# Designing a minibinder for an alkyl sulfatase C-terminal domain protein

An aspartate sets its negative charge among leucine, phenylalanine and valine side chains on a helix of our target, an alkyl sulfatase C-terminal domain-containing protein from Actinomycetes. Nothing here is measured: structures and binding effects alike are computed.

Target sequence: MPADLLFDFAAVHINGKAAEGVDLRINLNFVAPGSQSGEPWHMWVRHGVLNARPGQADDAQLTVTGPKAALVALLLDPGHAAETIAKHSLPTDGDVSVLEILAGVTDTFDPQFNIVIP

Starting binder, 83 residues: SEELYKEAMDIFERAREVLRRKREIFAEEEEEDEETEKSKEEYFELQKYYAELFARYYFRKYGISEEQLREAIKRMEEILEAL

Backbone model:
């Protein structure tokens, strides 16, 4: 999954009402196994929505680096972020508690959910 | 049908660009007037359709009937015109 598609998916699962007062910024550096080069991204949640751009932000509260599969799991299941970080020994720098905040404003998608047509 | 799939991919691309643009605007706005609040309501409705169809096409969770897909595309087009 390309990183831009991943962030689009994360963004459309933000609960706007829950996220109204949240202001967080996280760097995510996607690296291939055995590679030293990475694909840097930053994301931020502000005013109820999530945005992401390539590159690192200097004012990020947390930076996480790791394989794409691990960072995908981190973003798609932030309620288990600590387990994901520990399982993959992901390098982190900063305040990991922002991932708990992210988990609190991310709706889980229900596999039984159907489109409701008004 | 192949024509319906092309329509679905077209609406996904258009919705993605509109959703991204609106998120950038909303993140930077300090006050919400009536127009912004209405725009956010339409944004979150579009977000709901986009998220459901994204999950069905990318994660292969469930099939979607051609009828459901046509209804979703029609509604998404209506929302996009309002935005």
């Amino acid at each position: 999954m390309p990183a831009d598609l991943l962030f689009d998916f994360a963004a459309v699962h933000i609960n706007g009402k829950a996220a109204e007062g949240v202001d967080l910024r996280i760097n995510l550096n996607f690296v291939a196994p055995g590679s030293q080069s990475g694909e840097p991204w930053h994301m931020w949640v502000r005013h109820g929505v999530l945005n992401a751009r390539p590159g690192q932000a200097d004012d990020a509260q947390l930076t996480v680096t790791g394989p794409k599969a691990a960072l995908v799991a981190l973003l798609l299941d932030p309620g288990h972020a600590a387990e994901t970080i520990a399982k993959h020994s992901l390098p982190t720098d900063g305040d990991v508690s922002v991932l708990e905040i992210l988990a609190g404003v991310t709706d889980t998608f229900d596999p039984q959910f159907n489109i409701v047509i008004p | 049908s192949e024509e319906l799939y092309k329509e679905a991919m077209d609406i996904f691309e258009r919705a993605r660009e509109v959703l991204r643009r609106k998120r950038e605007i909303f993140a930077e706005e300090e006050e919400e007037d009536e127009e912004t609040e209405k725009s956010k309501e339409e944004y979150f409705e579009l977000q709901k359709y986009y998220a459901e169809l994204f999950a069905r096409y990318y994660f292969r969770k469930y099939g979607i009937s051609e009828e459901q897909l046509r209804e979703a595309i029609k509604r998404m087009e209506e929302i996009l015109e309002a935005l």

That aspartate, target Asp8, faces arginines on binder helix 1. Binder helix 2 lies against target Leu5, Phe9 and Val12, and the connecting loop passes target His47. All mutations are in the binder, and each trial builds on the current lead, initially the starting design.

## Trial 1: arginine 16 to threonine, leucine 19 to phenylalanine, arginine 20 to glutamine, arginine 56 to lysine

Computed binding drops sharply. In the current lead, binder Arg20 pairs with target Asp4 and Asp8, while Arg16 rests against target Leu5 and Asp8. Removing two positive charges beside these acids may be costly, but the variant has no reliable pose to inspect.

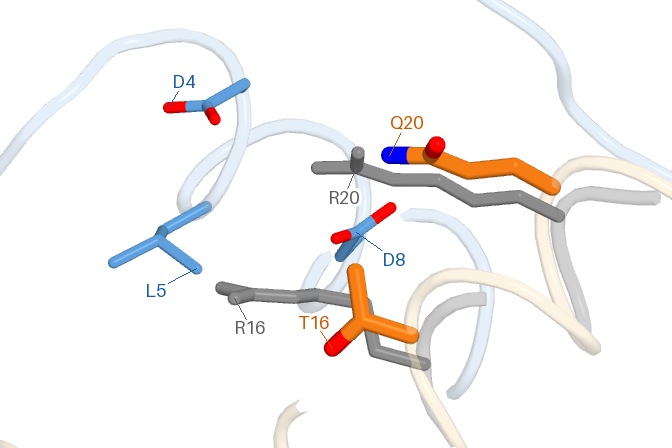
Arginine 20 to glutamine and arginine 16 to threonine, old side chains gray and new orange, with target Asp4, Leu5 and Asp8 in blue. In every panel, a dashed line is a polar contact in that particular model; the text goes by what most predictions agree on, which may be fewer bonds.

## Trial 2: leucine 19 to alanine, glutamine 47 to arginine, lysine 61 to methionine, tyrosine 62 to lysine

This variant ranks far worse. Binder Gln47, on helix 2, originally hydrogen-bonds to the target backbone at Val12 and Ile14, and loop residues 61 and 62 touch target Phe109 and Pro111. The new placement is uncertain, leaving the cause open.

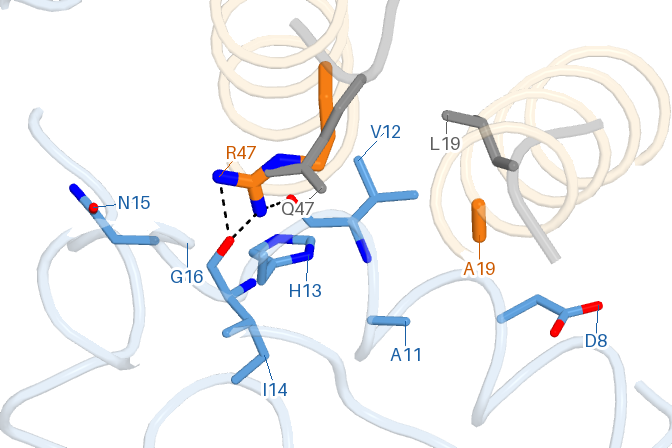
Glutamine 47 to arginine and leucine 19 to alanine, with target Val12 and Ile14.

## Trial 3: arginine 23 to leucine, glutamate 29 to asparagine, alanine 51 to histidine, glutamate 52 to leucine

By the model, binding becomes much less likely. Binder Arg23, on helix 1, forms a salt bridge with target Asp8 and a hydrogen bond to the target's Leu50 backbone. Leucine's side chain can do neither, a plausible explanation, although no dependable pose emerges.

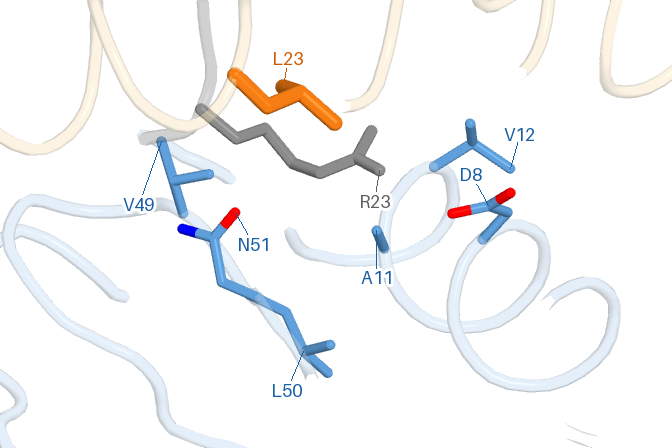
Arginine 23 to leucine, with target Asp8, Val49 and Leu50.

## Trial 4: arginine 23 to lysine, glutamate 24 to aspartate, phenylalanine 26 to methionine, glutamate 29 to aspartate

Predicted affinity decreases steeply. Every charge is preserved, yet the model cannot place the binder confidently. Binder Arg23 and Phe26 both lie against target Val49 in the current lead, so shape and reach may matter here.

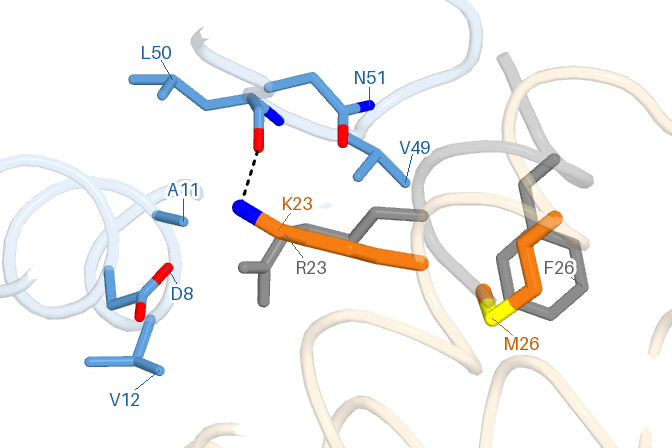
Arginine 23 to lysine and phenylalanine 26 to methionine, with target Asp8 and Val49.

## Trial 5: tyrosine 43 to lysine, phenylalanine 54 to tryptophan

The pair ranks much worse. On binder helix 2, Tyr43 covers target Val49, and Phe54 meets target Leu5 and Phe9. Lysine brings charge to a nonpolar surface and tryptophan may be too bulky, though no trustworthy pose supports either explanation.

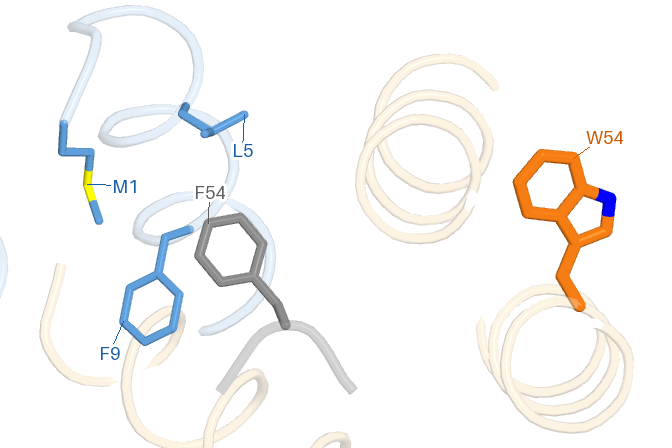
Phenylalanine 54 to tryptophan, overlaid on the earlier design's pose, with target Met1, Leu5 and Phe9.

## Trial 6: leucine 19 to isoleucine, tyrosine 43 to methionine, tyrosine 50 to glutamate, glutamate 52 to tyrosine

Computed binding goes far down, so the starting design remains the current lead. Binder Tyr50 leans on target Val12, and Glu52 on target Phe113 and Ile115. A carboxylate may suit that valine poorly, but the variant's position is unresolved.

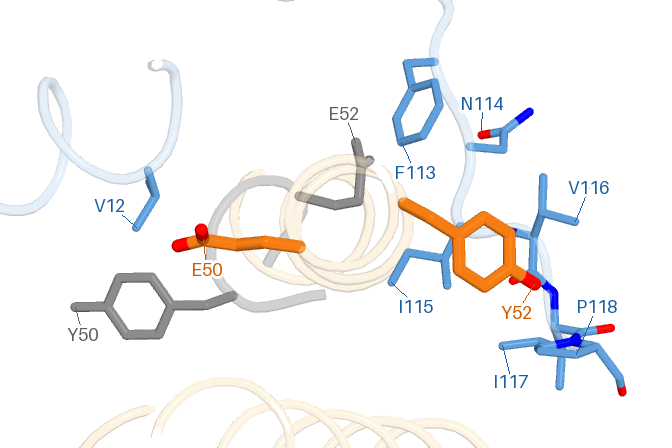
Tyrosine 50 to glutamate and glutamate 52 to tyrosine, overlaid on the earlier design's pose, with target Val12, Phe113 and Ile115.

## Trial 7: phenylalanine 44 to tyrosine, alanine 55 to isoleucine

Predicted affinity increases, and both helix 2 mutations enter the current lead. Binder Tyr44 keeps the contact with target Gly16, and its hydroxyl allows a hydrogen bond to the target's Gly48 backbone. Binder Ile55 reaches target Phe109, whereas alanine had no consistent partner. Either addition could explain the gain.

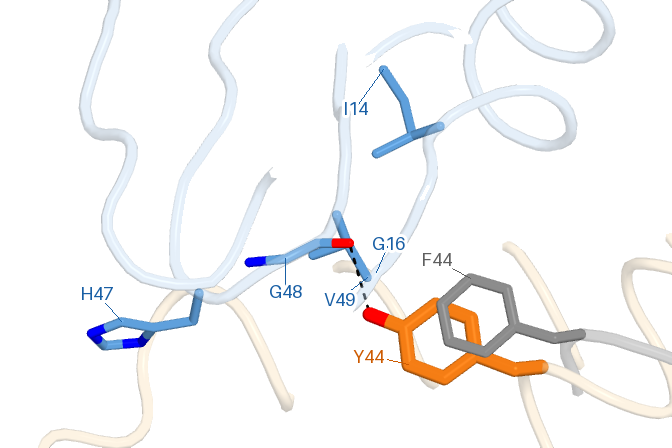
Phenylalanine 44 to tyrosine, with target Gly16 and Gly48.

## Trial 8: arginine 20 to leucine, glutamate 30 to aspartate, glutamine 47 to asparagine, phenylalanine 54 to asparagine

This combination ranks worse. Binder Leu20 gives up the salt bridge to target Asp8, and small, polar Asn54 only grazes target Phe9; both losses plausibly contribute. Binder Asn47 keeps one of two bonds to the target backbone, while Asp30 preserves the pairing with target Arg46.

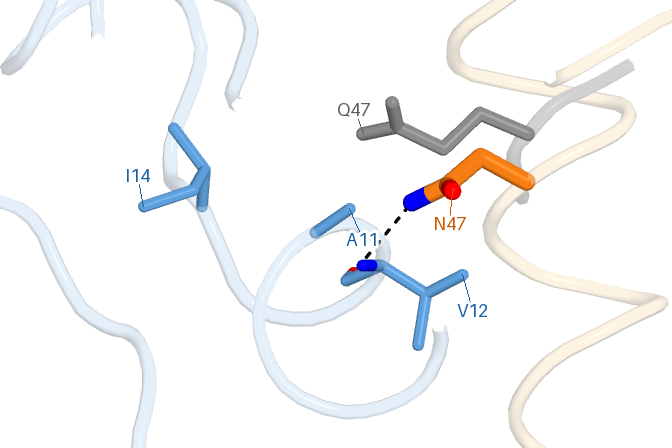
Glutamine 47 to asparagine, with target Ala11, Val12 and Ile14.

## Trial 9: arginine 16 to histidine, leucine 19 to tryptophan, arginine 20 to alanine, phenylalanine 26 to asparagine

The model finds this variant far less likely to bind. Binder Arg16 and Arg20 both pair with target Asp8 in the current lead. As in trial 1, replacing them alongside other residues leaves no credible pose, suggesting that this acid favors positive partners.

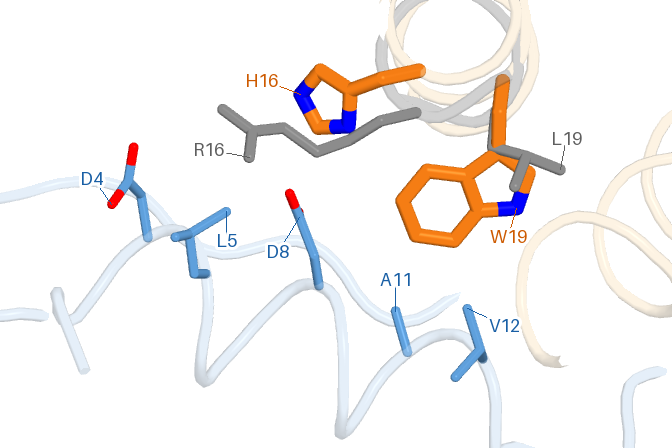
Arginine 16 to histidine and leucine 19 to tryptophan, with target Leu5, Asp8 and Val12.

## Trial 10: glutamate 28 to histidine, lysine 40 to threonine, lysine 61 to serine, tyrosine 62 to isoleucine

Computed binding falls a long way. On binder helix 2, the shorter Thr40 loses lysine's hydrogen bond to the target's His47 backbone. The other three positions make little contact before or after, so the contacts only partly explain the drop.

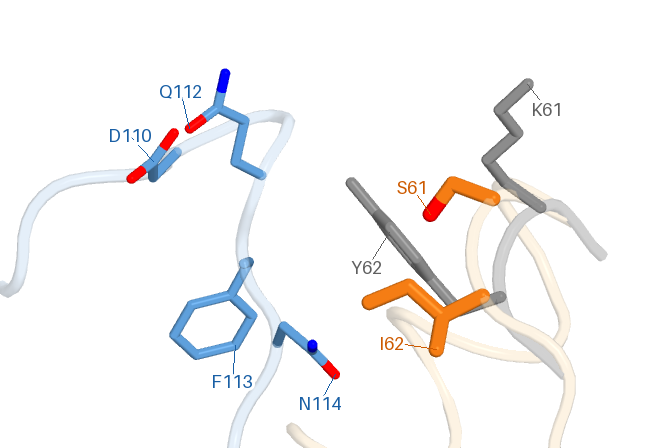
Tyrosine 62 to isoleucine and lysine 61 to serine, with target Phe113 and Asn114.

## Trial 11: glutamate 29 to isoleucine, tyrosine 50 to phenylalanine, alanine 51 to arginine, tyrosine 57 to leucine

The design ranks far better, and all four mutations carry forward. On binder helix 2, Ala51 touched only target Val12. Arginine stretches along target Val12 and His13, hydrogen-bonds to that valine's backbone and forms a salt bridge with target Asp107.

Its long stem and charged tip offer the likeliest explanation, though the mutation is not tested alone. Binder Ile29 retains a backbone bond to target His47, Phe50 merely brushes target Val12, and Leu57 has no steady partner.

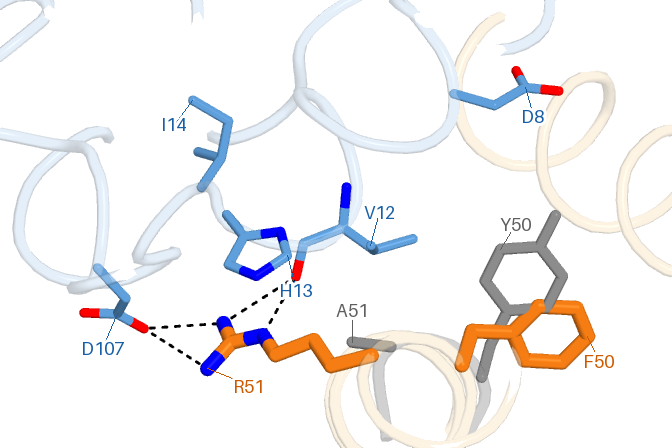
Alanine 51 to arginine and tyrosine 50 to phenylalanine, with target Val12, His13 and Asp107.

## Trial 12: arginine 23 to glutamine, tyrosine 58 to leucine

Predicted affinity decreases greatly. Binder Gln23 keeps the hydrogen bonds to target Leu50 and Asn51 but, being neutral, loses the salt bridge to target Asp8. On helix 2, binder Leu58 loses tyrosine's contact with target Leu5. Charge, packing or both may be responsible.

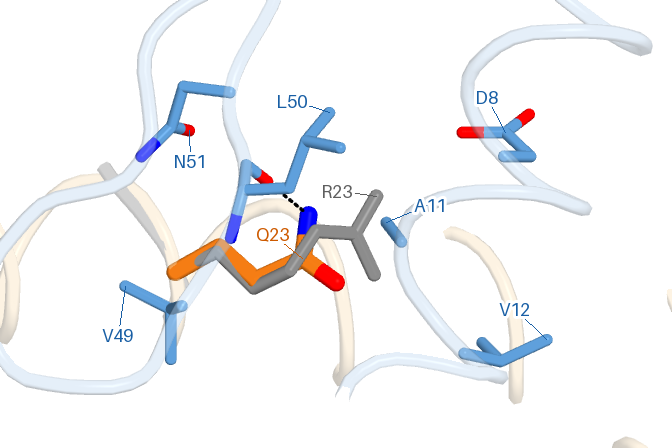
Arginine 23 to glutamine, with target Asp8, Leu50 and Asn51.

## Trial 13: tyrosine 44 to phenylalanine, phenylalanine 54 to methionine

A much worse ranking follows. Without its hydroxyl, binder residue 44 cannot bond to the target's Gly48 backbone. Binder Met54 still touches target Asp8 and Phe9 but leaves Leu5 and Val12, suggesting that a broad ring covers this patch better than a flexible chain.

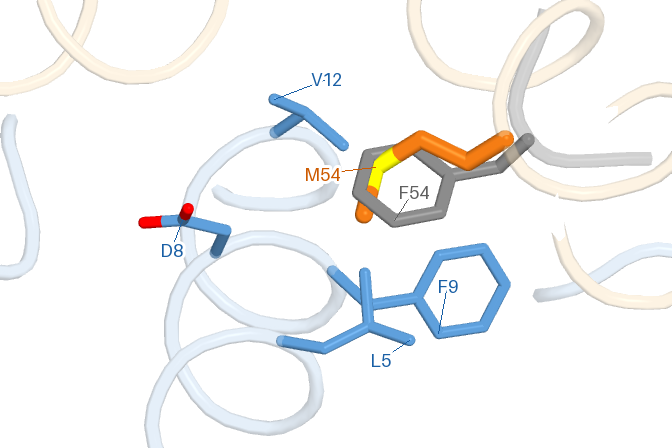
Phenylalanine 54 to methionine, with target Leu5, Asp8, Phe9 and Val12.

## Trial 14: arginine 23 to lysine, glutamine 47 to methionine

Computed binding goes down. Binder Lys23 retains most of arginine's contacts but misses target Asp8, perhaps because it is shorter and lacks the forked tip. Binder Met47 also drops both hydrogen bonds to the target backbone, so the effects cannot be separated.

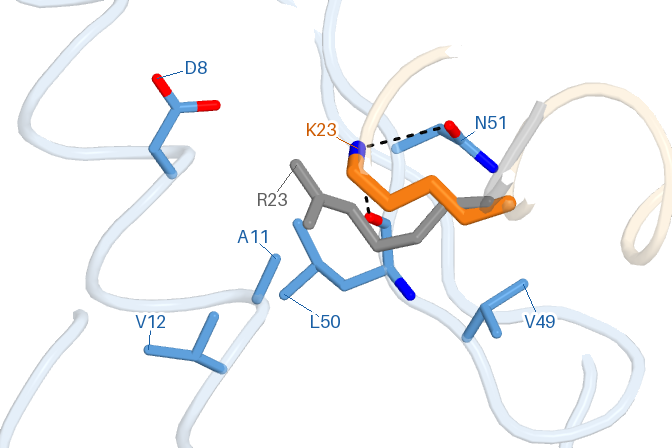
Arginine 23 to lysine, with target Asp8, Leu50 and Asn51.

## Trial 15: arginine 23 to leucine, phenylalanine 26 to tyrosine, tyrosine 58 to phenylalanine, lysine 61 to phenylalanine

Binding is far less likely, by the model. Binder Leu23 stays against target Val49 but loses the polar links to target Asp8 and Leu50. Binder Tyr26 behaves like its predecessor, and new contacts from Phe58 and Phe61 to the target's C-terminal stretch apparently cannot compensate.

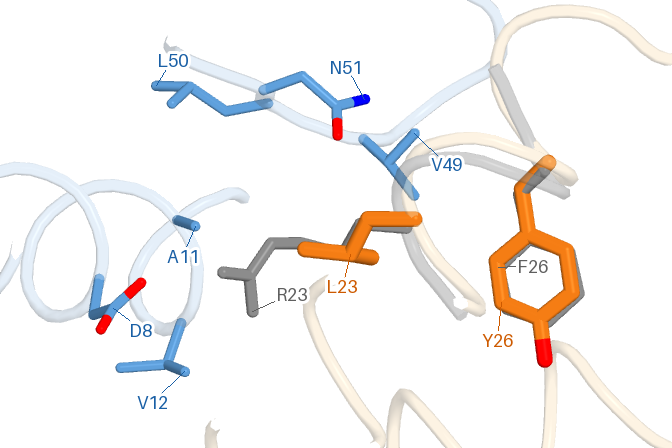
Arginine 23 to leucine and phenylalanine 26 to tyrosine, with target Asp8, Val49 and Leu50.

## Trial 16: arginine 16 to lysine, tyrosine 44 to histidine, arginine 51 to threonine, phenylalanine 59 to lysine

Predicted affinity falls sharply. Binder Lys16 and Thr51 lack the salt bridges to target Asp8 and Asp107, and binder His44 loses its hold. Charged Lys59, on binder helix 2, abandons the hydrophobic cluster of target Met1, Phe9, Phe113 and Ile115. Any of these losses could contribute.

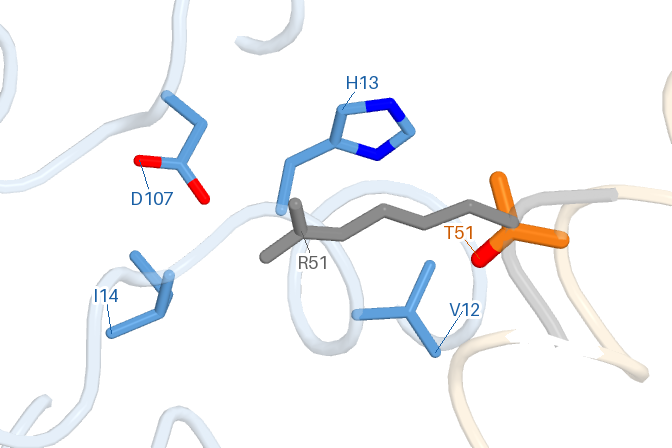
Arginine 51 to threonine, with target Val12, His13 and Asp107.

## Trial 17: glutamate 24 to aspartate, glutamate 28 to aspartate, tyrosine 58 to methionine, phenylalanine 59 to leucine

The variant ranks worse. Binder Asp24 still pairs with target Arg53, and Met58 still covers target Leu5. The smaller Leu59, however, loses the target's hydrophobic cluster, a plausible cost, while binder Lys40 and Tyr44 lose their hydrogen bonds.

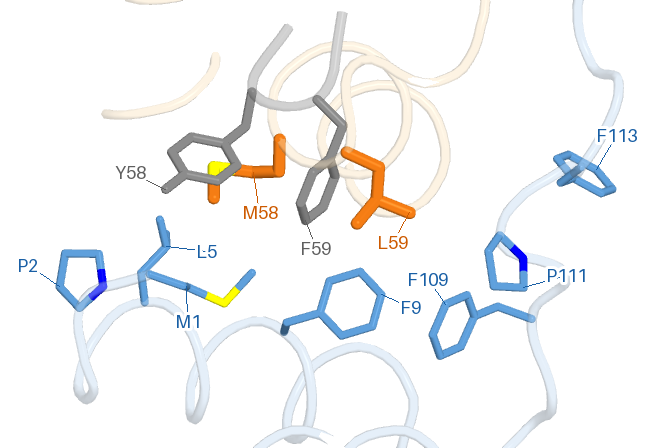
Phenylalanine 59 to leucine and tyrosine 58 to methionine, with target Met1, Leu5, Phe9 and Phe113.

## Trial 18: glutamate 30 to aspartate, glutamine 47 to serine, lysine 74 to arginine, alanine 82 to leucine

Computed binding goes up, and all four mutations join the current lead. In the binder loop, Asp30 keeps the salt bridge to target Arg46 and adds a hydrogen bond to target His47. Binder Arg20 also picks up target Asp4, and either gain may help.

Binder Ser47 touches target Val12 without glutamine's two hydrogen bonds, so those appear dispensable here. The two mutations on helix 3 make no steady target contact.

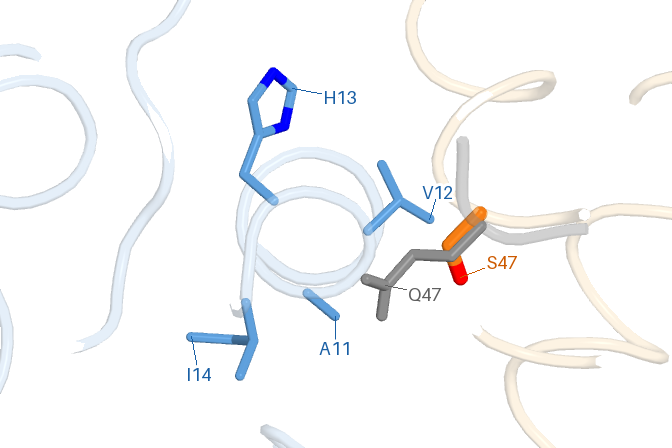
Glutamine 47 to serine, with target Val12 and Ile14.

## Trial 19: tyrosine 44 to arginine, arginine 51 to isoleucine, lysine 61 to leucine, tyrosine 62 to asparagine

This set ranks far worse. Binder Arg44 reproduces tyrosine's contacts, but Ile51 trades the salt bridge with target Asp107 for packing against target Asp8 and Phe9. Binder residues 61 and 62 also release the target loop around Asp110 and Gln112. The lost polar contacts probably outweigh the new packing.

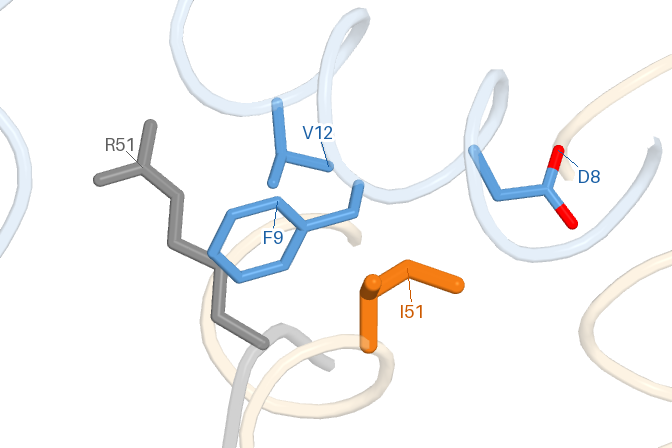
Arginine 51 to isoleucine, the old binder overlaid on the new pose, with target Asp8, Phe9 and Val12.

## What this target wants from a binder

The best design comes from trial 18 and retains the mutations of trials 7 and 11. It ranks far better than the start, with a confidently predicted interface.

Final sequence: SEELYKEAMDIFERAREVLRRKREIFAEIDEEDEETEKSKEEYYELSKYFRELFIRLYFRKYGISEEQLREAIRRMEEILELL

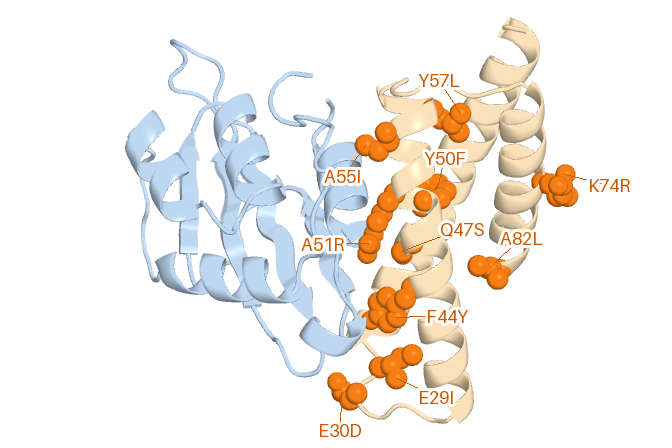
The final complex, target pale blue and binder pale orange, with side chains that differ from the start as orange spheres.

Because mutations come in groups, preferences at single positions are inferences. The predictions favor arginines at binder positions 16, 20 and 23 around target Asp8, and another at 51 reaching target Asp107. They favor aromatic rings at binder positions 54, 58 and 59 over the hydrophobic surface of target Met1, Leu5, Phe9 and Phe113.

Along the target's Arg46 to Gly48 stretch, the preferred binder partners are an acid at 30, lysine at 40 and a hydrogen-bond donor such as tyrosine at 44. A small serine suffices at binder position 47.

The predictions argue against stripping positive charge from helix 1, replacing binder Arg23 even with lysine, shortening binder Arg51, or putting smaller or polar side chains at binder positions 54 and 59.